The target is dihydrofolate reductase from Pediococcus.

Target sequence: MITMIWAEDDRHGIGRQQSIPWHIPDDMAFFRQTTLDHSVIMGRKTFESIGRPLPRRTNLVLTHHPEHLPSEVRGFSSYEELLASLTKTEKHFVIGGSAVYHKLMPVADELLITKVTGDFQCDVFAPVVDKQKFTLQEERPGKSVPGVPDHVFQQWIRRN

Starting binder sequence: MNEAIFREAEELLRTGRAVLEENEARFSYLMRQALNIAFRDPSWRPRYLRLHRAALHAYIAPD

Co-folded model of the target and the binder:
């Protein structure tokens, strides 16, 4: 099962000037709880941004130079080889960046999208969800905290 | 003023996730201010990126 997970603003923005333009503890806790003890798929720039392997997750990194990765990280120089390595009985989470989300959208079974209220003047964007290919299955409000952007958690499921 | 924002955020992070959760509103305010400083003034951006990474690790690590 391939799930994409991201947070986006009102304009589908996910980044601004190479960083995330919000701080939402509730969303980070959701990410941890959702991905813990599963595999995570990311591009090299996202791996470098995180700065180390995510603990208690199997880290799969798309890079032209897998030999440069720490030994506990699985590197892949092609999307095809990465996809062929995925076990069908386990959950696999695509955690970014924008290029990886766009390339793997055709094979995603599920989208977990945090909708952050507002325009954060992003310059990097998530794919737009095709409603003919995905159905909004569930939506719930995020935790309200003063001074933290309002947000909603969405689950989209690929249509048959 | 900018220095004080970054120092307080960094101090809260050094104490761990439990303290961050007890001080969620204050820490979130500090992180937002640090972000705005870094967007307005590129000289603060490397320090903001280190702060952001440390906050990410504090929240996404296992219990």
């Amino acid at each position: 099962m391939i799930t994409m997970i991201w947070a986006e603003d009102d304009r589908h923005g996910i980044g601004r000037q190479q960083s995330i333009p919000w701080h939402i503890p509730d969303d980070m806790a959701f990410f941890r709880q959702t991905t813990l003890d599963h595999s995570v798929i990311m591009g090299r720039k996202t791996f470098e941004s995180i700065g180390r392997p995510l603990p208690r997750r199997t880290n799969l990194v798309l890079t032209h130079h897998p030999e440069h990765l720490p030994s506990e990280v699985r590197g892949f120089s092609s999307y095809e080889e990465l996809l062929a390595s995925l076990t069908k009985t386990e959950k696999h989470f695509v955690i970014g960046g924008s290029a990886v989300y766009h390339k793997l959208m055709p094979v995603a079974d599920e989208l977990l999208i945090t909708k952050v209220t507002g325009d954060f003047q992003c310059d990097v964007f998530a794919p737009v969800v095709d409603k003919q290919k995905f159905t909004l299955q569930e939506e719930r409000p995020g935790k309200s905290v003063p001074g933290v952007p309002d947000h909603v958690f969405q689950q989209w499921i690929r249509r048959n | 003023m900018n220095e004080a924002i970054f120092r307080e955020a960094e101090e809260l992070l050094r104490t761990g996730r439990a303290v961050l959760e007890e001080n969620e509103a204050r820490f979130s305010y500090l992180m937002r201010q640090a972000l705005n400083i870094a967007f307005r003034d590129p000289s603060w951006r490397p320090r903001y990126l280190r702060l952001h990474r440390a906050a990410l690790h504090a929240y996404i690590a296992p219990d």

All structures and binding outcomes described here are predicted by computation, and none has been measured in a laboratory.

## Variant 1

Binder Arg32 hydrogen-bonds to the backbone of target Gly147, while binder Tyr48 grazes target Ser19 and Ile20. What does R32I/Y48F do?

Result: The variant is a better predicted binder and becomes the template, the design that later changes build on. Ile32 only brushes target His23 and Gly147, and Phe48 target Ser19, so the contacts do not explain the gain.

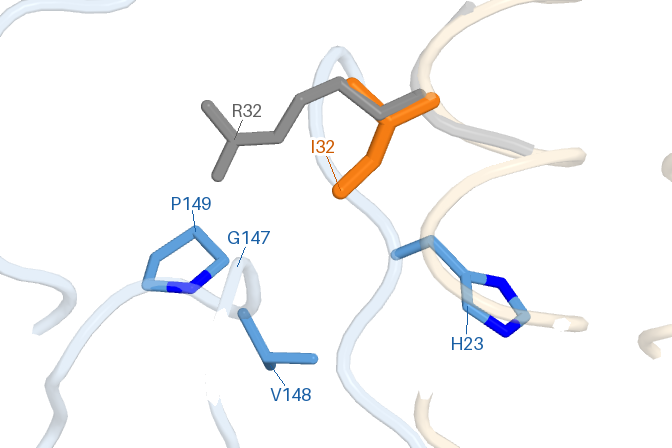
R32I near target His23, Gly147 and Pro149, with the old side chain gray, the new one orange and target residues blue. Here and below, any dashes link polar atoms that lie close in one sampled model; only those that persist from model to model count as bonds in the text.

## Variant 2

Binder Tyr29 has no lasting contact, and Leu35 rests against target Pro21 and Trp22. How does the more polar Y29Q/L35S fare?

Result: This is a better predicted binder and the new template. Gln29 meets target Gly147, while Ser35 keeps target Pro21 and hydrogen-bonds to Arg16. Binder Ser28 now bonds to the backbone of target His23, and binder Ile32 reaches target Trp22 and Pro149. Smaller side chains may let the binder's second helix settle closer.

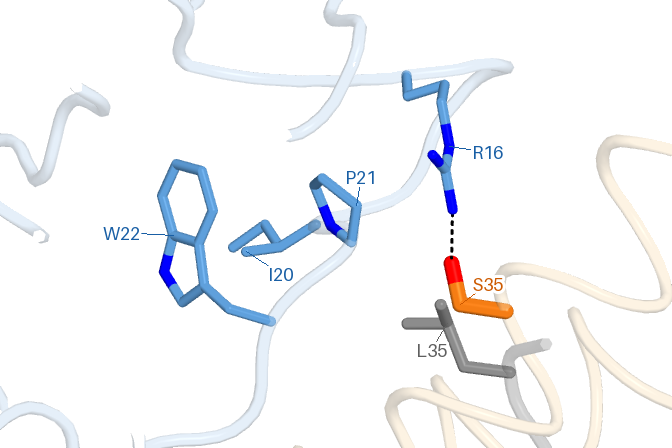
L35S beside target Arg16, Pro21 and Trp22.

## Variant 3

Binder Gln29 touches target Gly147, Phe39 lies against target Arg16, Gln17 and Gln121, Arg45 bonds to target Gln17, and Ala61 makes only glancing contacts. What follows from Q29T/F39N/R45H/A61Y?

Result: Predicted binding is about the same, and the template stays. Tyr61 gains target Leu54 and Pro55 and His45 keeps the bond, but Thr29 loosens and Asn39 retains only target Arg16. Gains and losses may cancel.

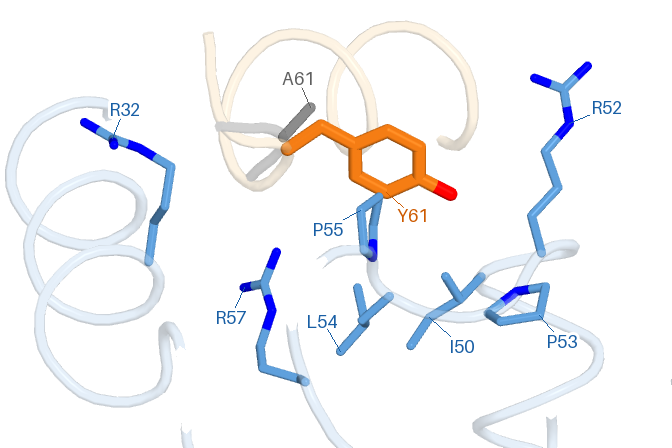
A61Y near target Arg52, Leu54 and Pro55.

## Variant 4

Binder Glu24 touches target Pro25 and forms a salt bridge with Lys143, while binder Ala61 skims the surface. Does E24R/A61G matter?

Result: The variant is a comparable predicted binder and is set aside. Arg24 keeps target Pro25 but faces the like charge of Lys143, and binder Gly61 makes little contact. The salt bridge seems dispensable here, though new contacts elsewhere may compensate.

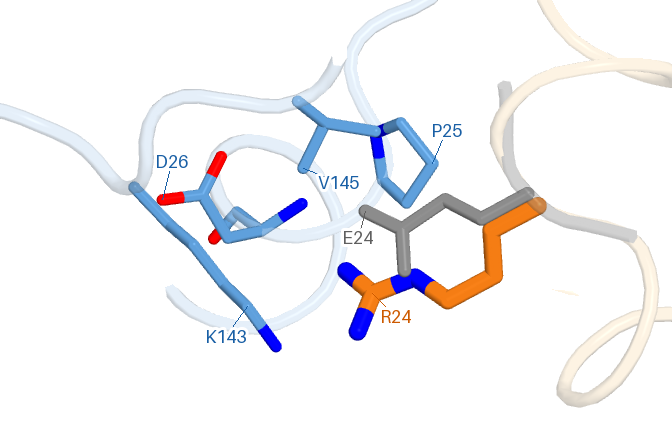
E24R beside target Pro25 and Lys143.

## Variant 5

Binder Phe39 covers target Arg16, Gln17 and Gln121, and Tyr59 in the third helix meets target His23, Pro25 and Met28. What comes of F39R/Y59F?

Result: Predicted binding hardly moves, so the template stands. Phe59 keeps the same partners, suggesting that the hydroxyl adds little. Arg39 hydrogen-bonds to target Gln121, perhaps offsetting repulsion from target Arg16.

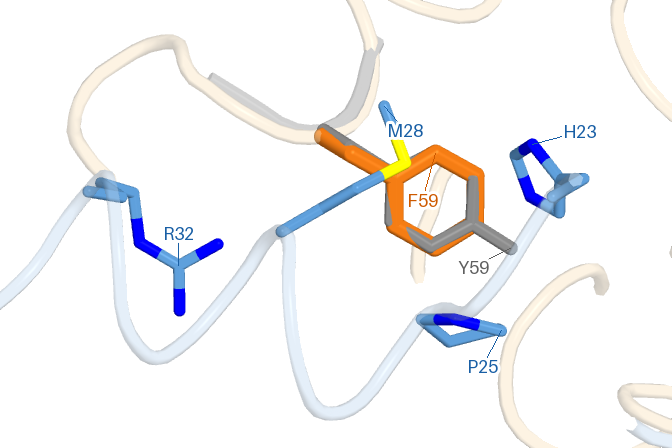
Y59F among target His23, Pro25 and Met28.

## Variant 6

Binder Gln29 contacts target Gly147, Met31 target His23, and Phe39 the patch around target Arg16; Ala55 just reaches target His23 and Met28. How does Q29N/M31Q/F39G/A55F compare?

Result: It is a far poorer predicted binder. Gln31 and Phe55 contact target His23, but Asn29 loosens and Gly39 offers only a backbone bond to target Gln17. Binder Ile32 loses target Trp22 and Pro149. Glycine may weaken the helix, or Phe55 may displace it.

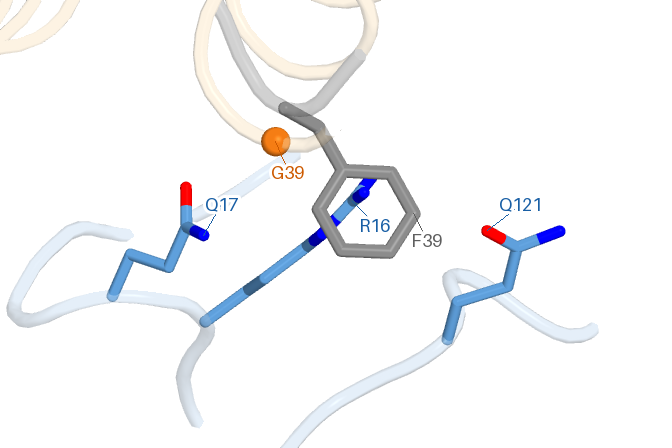
F39G near target Arg16, Gln17 and Gln121.

## Variant 7

Binder His57 bonds to the backbone of target Ile50 and touches Arg52, while binder Tyr59 lies on target His23, Pro25 and Met28. What about H57Y/Y59R?

Result: This is a similar predicted binder, and neither change is kept. Tyr57 trades the bond for contact with target Pro55. Arg59 bonds to target His23 and still touches Pro25 and Met28, its long stem perhaps standing in for the ring.

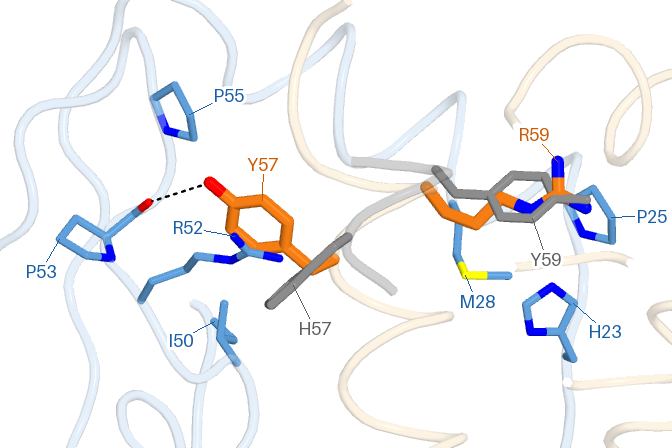
H57Y/Y59R with target His23, Met28, Arg52 and Pro55.

## Variant 8

Binder Arg17 sits near the like charge of target Arg32, Ser28 bonds to target His23, Phe39 covers the target's Arg16 patch, and Leu56 touches target Ile50. Where does R17L/S28G/F39L/L56F lead?

Result: A far poorer predicted binder emerges. Leu17 has no lasting partner, Leu39 keeps target Arg16, and Phe56 adds target Leu54. Gly28 loses serine's bond and snug fit, a plausible cause, though it is not tested alone.

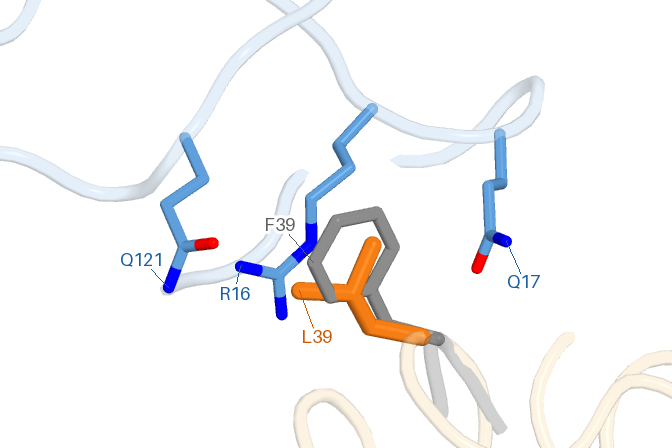
F39L beside target Arg16, Gln17 and Gln121.

## Variant 9

Binder Ala25 skims the target loop from Val145 to Val148, and binder Ser35 hydrogen-bonds to target Arg16. What happens when both grow, in A25V/S35W?

Result: The variant is a far poorer predicted binder. Val25 makes little contact, and Trp35 lies against target Arg16 and Pro21 without the hydrogen bonds. Binder Ser28 also loses its bond, suggesting that bulk pushes the helix out of position.

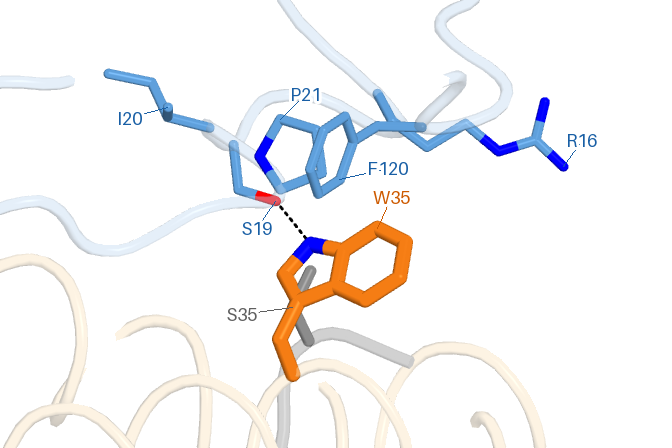
S35W near target Arg16, Pro21 and Phe120.

## Variant 10

Binder Ala25 again grazes that loop, and Leu56 rests on target Ile50. How does A25V/L56M turn out?

Result: Predicted binding is essentially level, and the template remains. Val25 still only skims the loop, and Met56 keeps the hydrophobic contact. Since valine is tolerated here, Trp35 probably caused the previous loss.

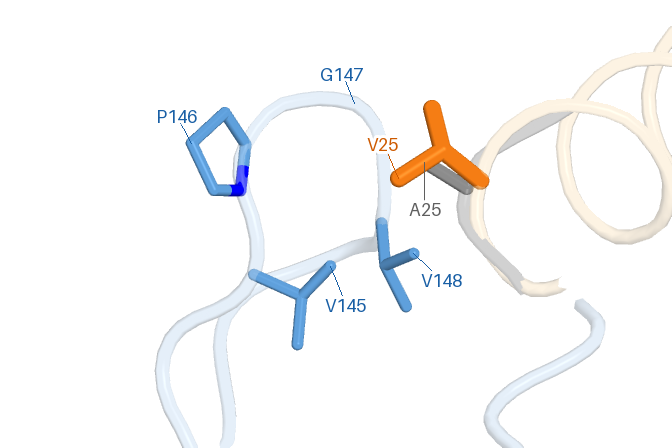
A25V beside target Val145, Pro146, Gly147 and Val148.

## Variant 11

Binder Arg17 lies close to target Arg32, and binder His57 engages target Ile50 and Arg52. What does R17W/H57Q bring?

Result: It is a better predicted binder and becomes the template. Trp17 has no steady partner, Gln57 preserves histidine's contacts, and binder Ala61 gains a backbone bond to target Arg52. Reduced repulsion or better seating of the third helix could be responsible.

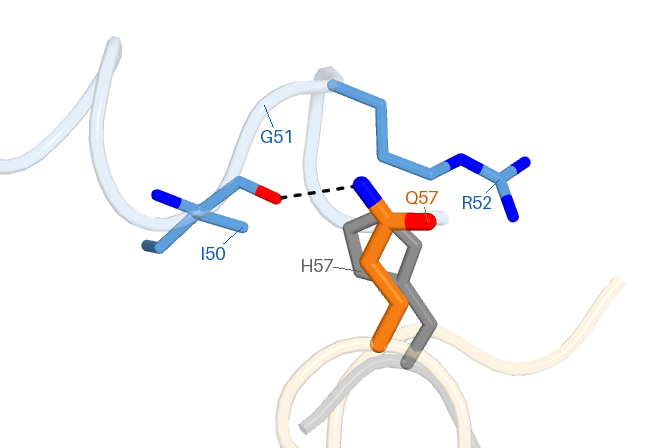
H57Q next to target Ile50, Gly51 and Arg52.

## Variant 12

Binder Phe39 touches target Arg16, Gln17 and Gln121, and binder Phe48 now rests on target Ser19. How does F39I/F48Y perform?

Result: The pair gives a poorer predicted binder. Tyr48 keeps its contact, but Ile39 misses target Gln121, and binder Ser35 loses its backbone bond to target Arg16. Branched isoleucine may fit less well; losing target Gln121 is an incomplete explanation, since variant 3 tolerates that.

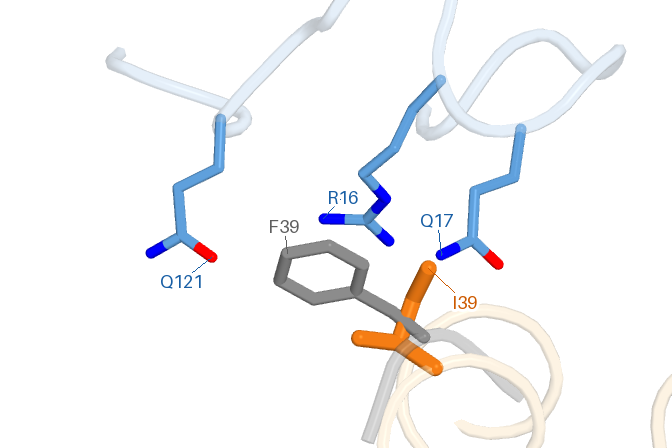
F39I against target Arg16, Gln17 and Gln121.

## Variant 13

Binder Trp17 lacks a partner, Ala25 grazes target Pro146, Tyr59 lies on target His23, Pro25 and Met28, and Pro62 touches target Arg32. What is the effect of W17R/A25S/Y59F/P62R?

Result: This better predicted binder takes over as template. Ser25 bonds to the backbone of target Pro146, and binder Glu21 gains a salt bridge with target Lys143. Arg17 makes no steady contact, Phe59 keeps its partners, and Arg62 touches target Arg32 despite their like charges. The new polar links may explain the gain, but no change is isolated.

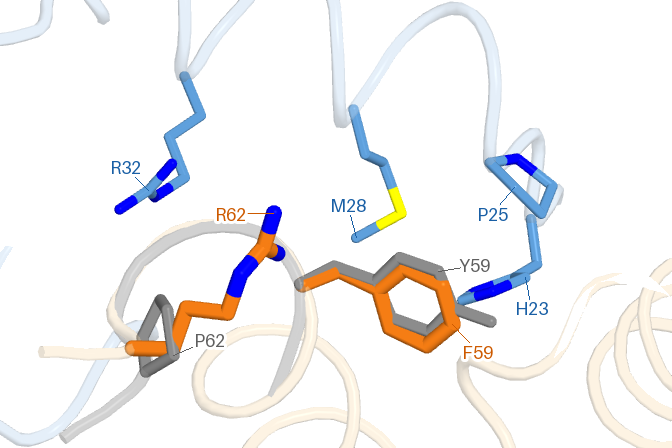
Y59F/P62R with target His23, Pro25, Met28 and Arg32.

## Variant 14

Binder Ser28 bonds to the backbone of target His23 and touches Val148, while binder Phe39 covers the target's Arg16 patch. What does S28Y/F39T yield?

Result: It is a far poorer predicted binder. Thr39 bonds to target Gln17. Tyr28 loses serine's bond and takes over target Trp22 and Pro149 from binder Ile32, so its broader contact may reflect crowding.

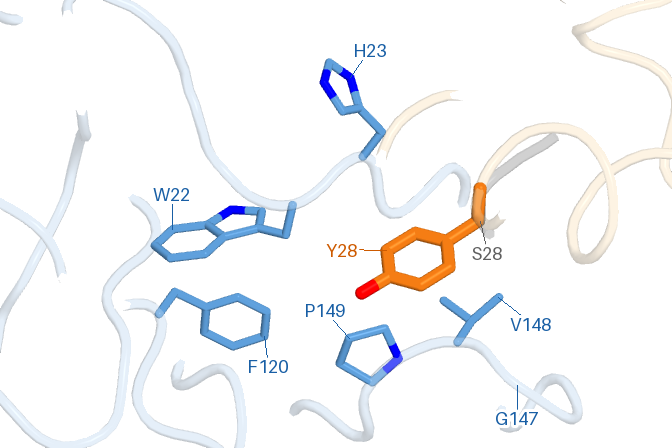
S28Y among target Trp22, His23, Val148 and Pro149.

## Variant 15

Binder His52 touches target Ser19 and bonds to the backbone of Ile20, while binder Leu56 meets target Ile50. How does H52N/L56F fare?

Result: A poorer predicted binder results. Asn52 hardly reaches its partners, and Phe56 gains target Leu54 as binder Ile60 loses it. Asparagine may be too short for the bond, or the ring may displace its neighbour.

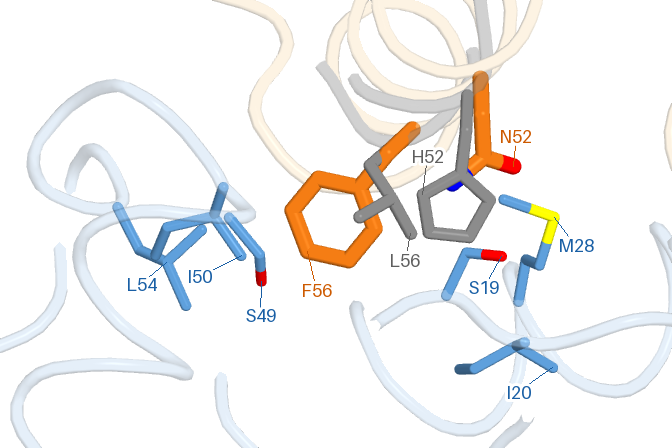
H52N/L56F near target Ser19, Ile20, Ile50 and Leu54.

## Variant 16

Binder Ser28 holds the backbone of target His23, and binder Phe59 contacts target His23, Pro25 and Met28. What follows from S28N/F59Y?

Result: This is a far poorer predicted binder. Tyr59 keeps the same contacts, while Asn28 touches target His23 and Val148 without the hydrogen bond. Because the two rings seem interchangeable in variant 5, losing Ser28 is the likelier cause.

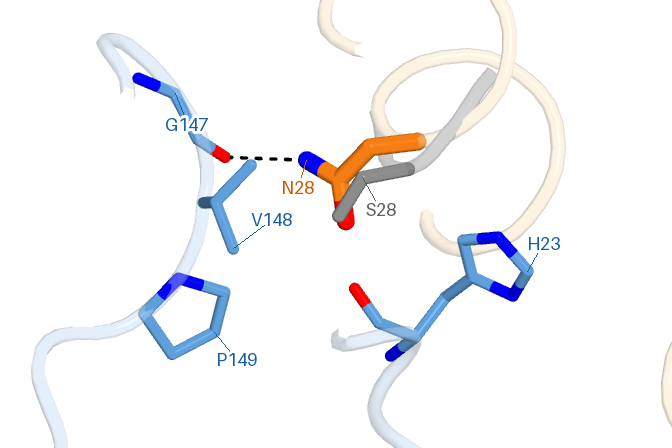
S28N beside target His23 and Val148.

## Variant 17

Binder Glu24 pairs with target Lys143 and touches Pro25 and Val145. Binder Arg53 bonds to the backbone of target Glu48 and lies along Ile50 and Gly51. What does E24V/R53W do?

Result: The variant is a far poorer predicted binder. Val24 keeps only target Pro25, and Trp53 touches target Ser49 and Ile50 without a bond. Variant 4 tolerates losing Glu24, which points toward Arg53, whose charge should suit the carbonyls at the end of a target helix.

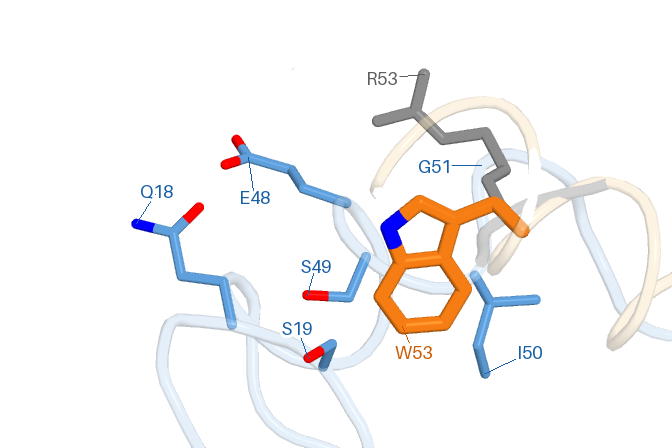
R53W near target Glu48, Ser49 and Ile50.

## Variant 18

Binder Ile32 sits against target Trp22 and Pro149, Arg53 bonds to target Glu48, and binder Arg45 and Asp63 make only faint contacts. How does I32N/R45Y/R53A/D63T compare?

Result: It is a far poorer predicted binder, and the template stays. Asn32, Tyr45 and Thr63 hydrogen-bond to target Pro21, Gln17 and Arg32, respectively, while Ala53 scarcely reaches the surface. The new bonds apparently cannot replace isoleucine's hydrophobic contact and arginine's reach.

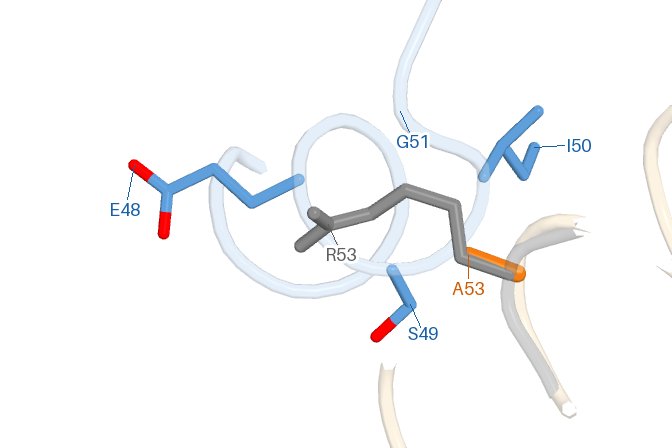
R53A beside target Glu48, Ile50 and Gly51.

## What the target wants

The best design is variant 13, a far better predicted binder than the start, carrying A25S/Y29Q/R32I/L35S/Y48F/H57Q/Y59F/P62R.

Final sequence: MNEAIFREAEELLRTGRAVLEENESRFSQLMIQASNIAFRDPSWRPRFLRLHRAALQAFIARD

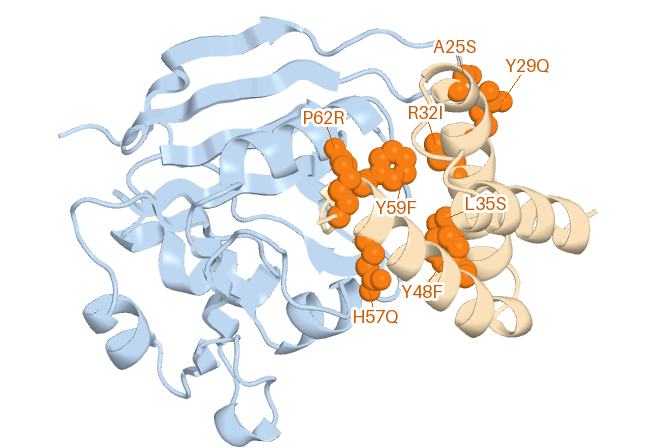
The final complex, with the target pale blue, the binder pale orange and side chains that differ from the start as orange spheres.

On the binder's second helix, the predictions favor small hydrogen-bonding side chains facing the target's loops: Ser25 at target Pro146, Ser28 at target His23, and Ser35 at target Arg16. Hydrophobic Ile32 covers target Trp22 and Pro149. Phe39 suits the target's Arg16 patch, although some polar replacements are tolerated.

On the third helix, they favor polar side chains long enough to reach the target's backbone, with binder His52, Arg53 and Gln57 bonding to target Ile20, Glu48 and Ile50. Binder Leu56, Phe59 and Ile60 supply hydrophobic contact around target Ile50, Met28 and Phe31.

The predictions argue against replacing binder Ser28, adding bulk at position 35, or giving up Arg53, and they are more forgiving at positions 59 and 61. Because every variant combines changes, these preferences remain inferences, but added contact often fails to make up for a lost hydrogen bond to this target's backbone.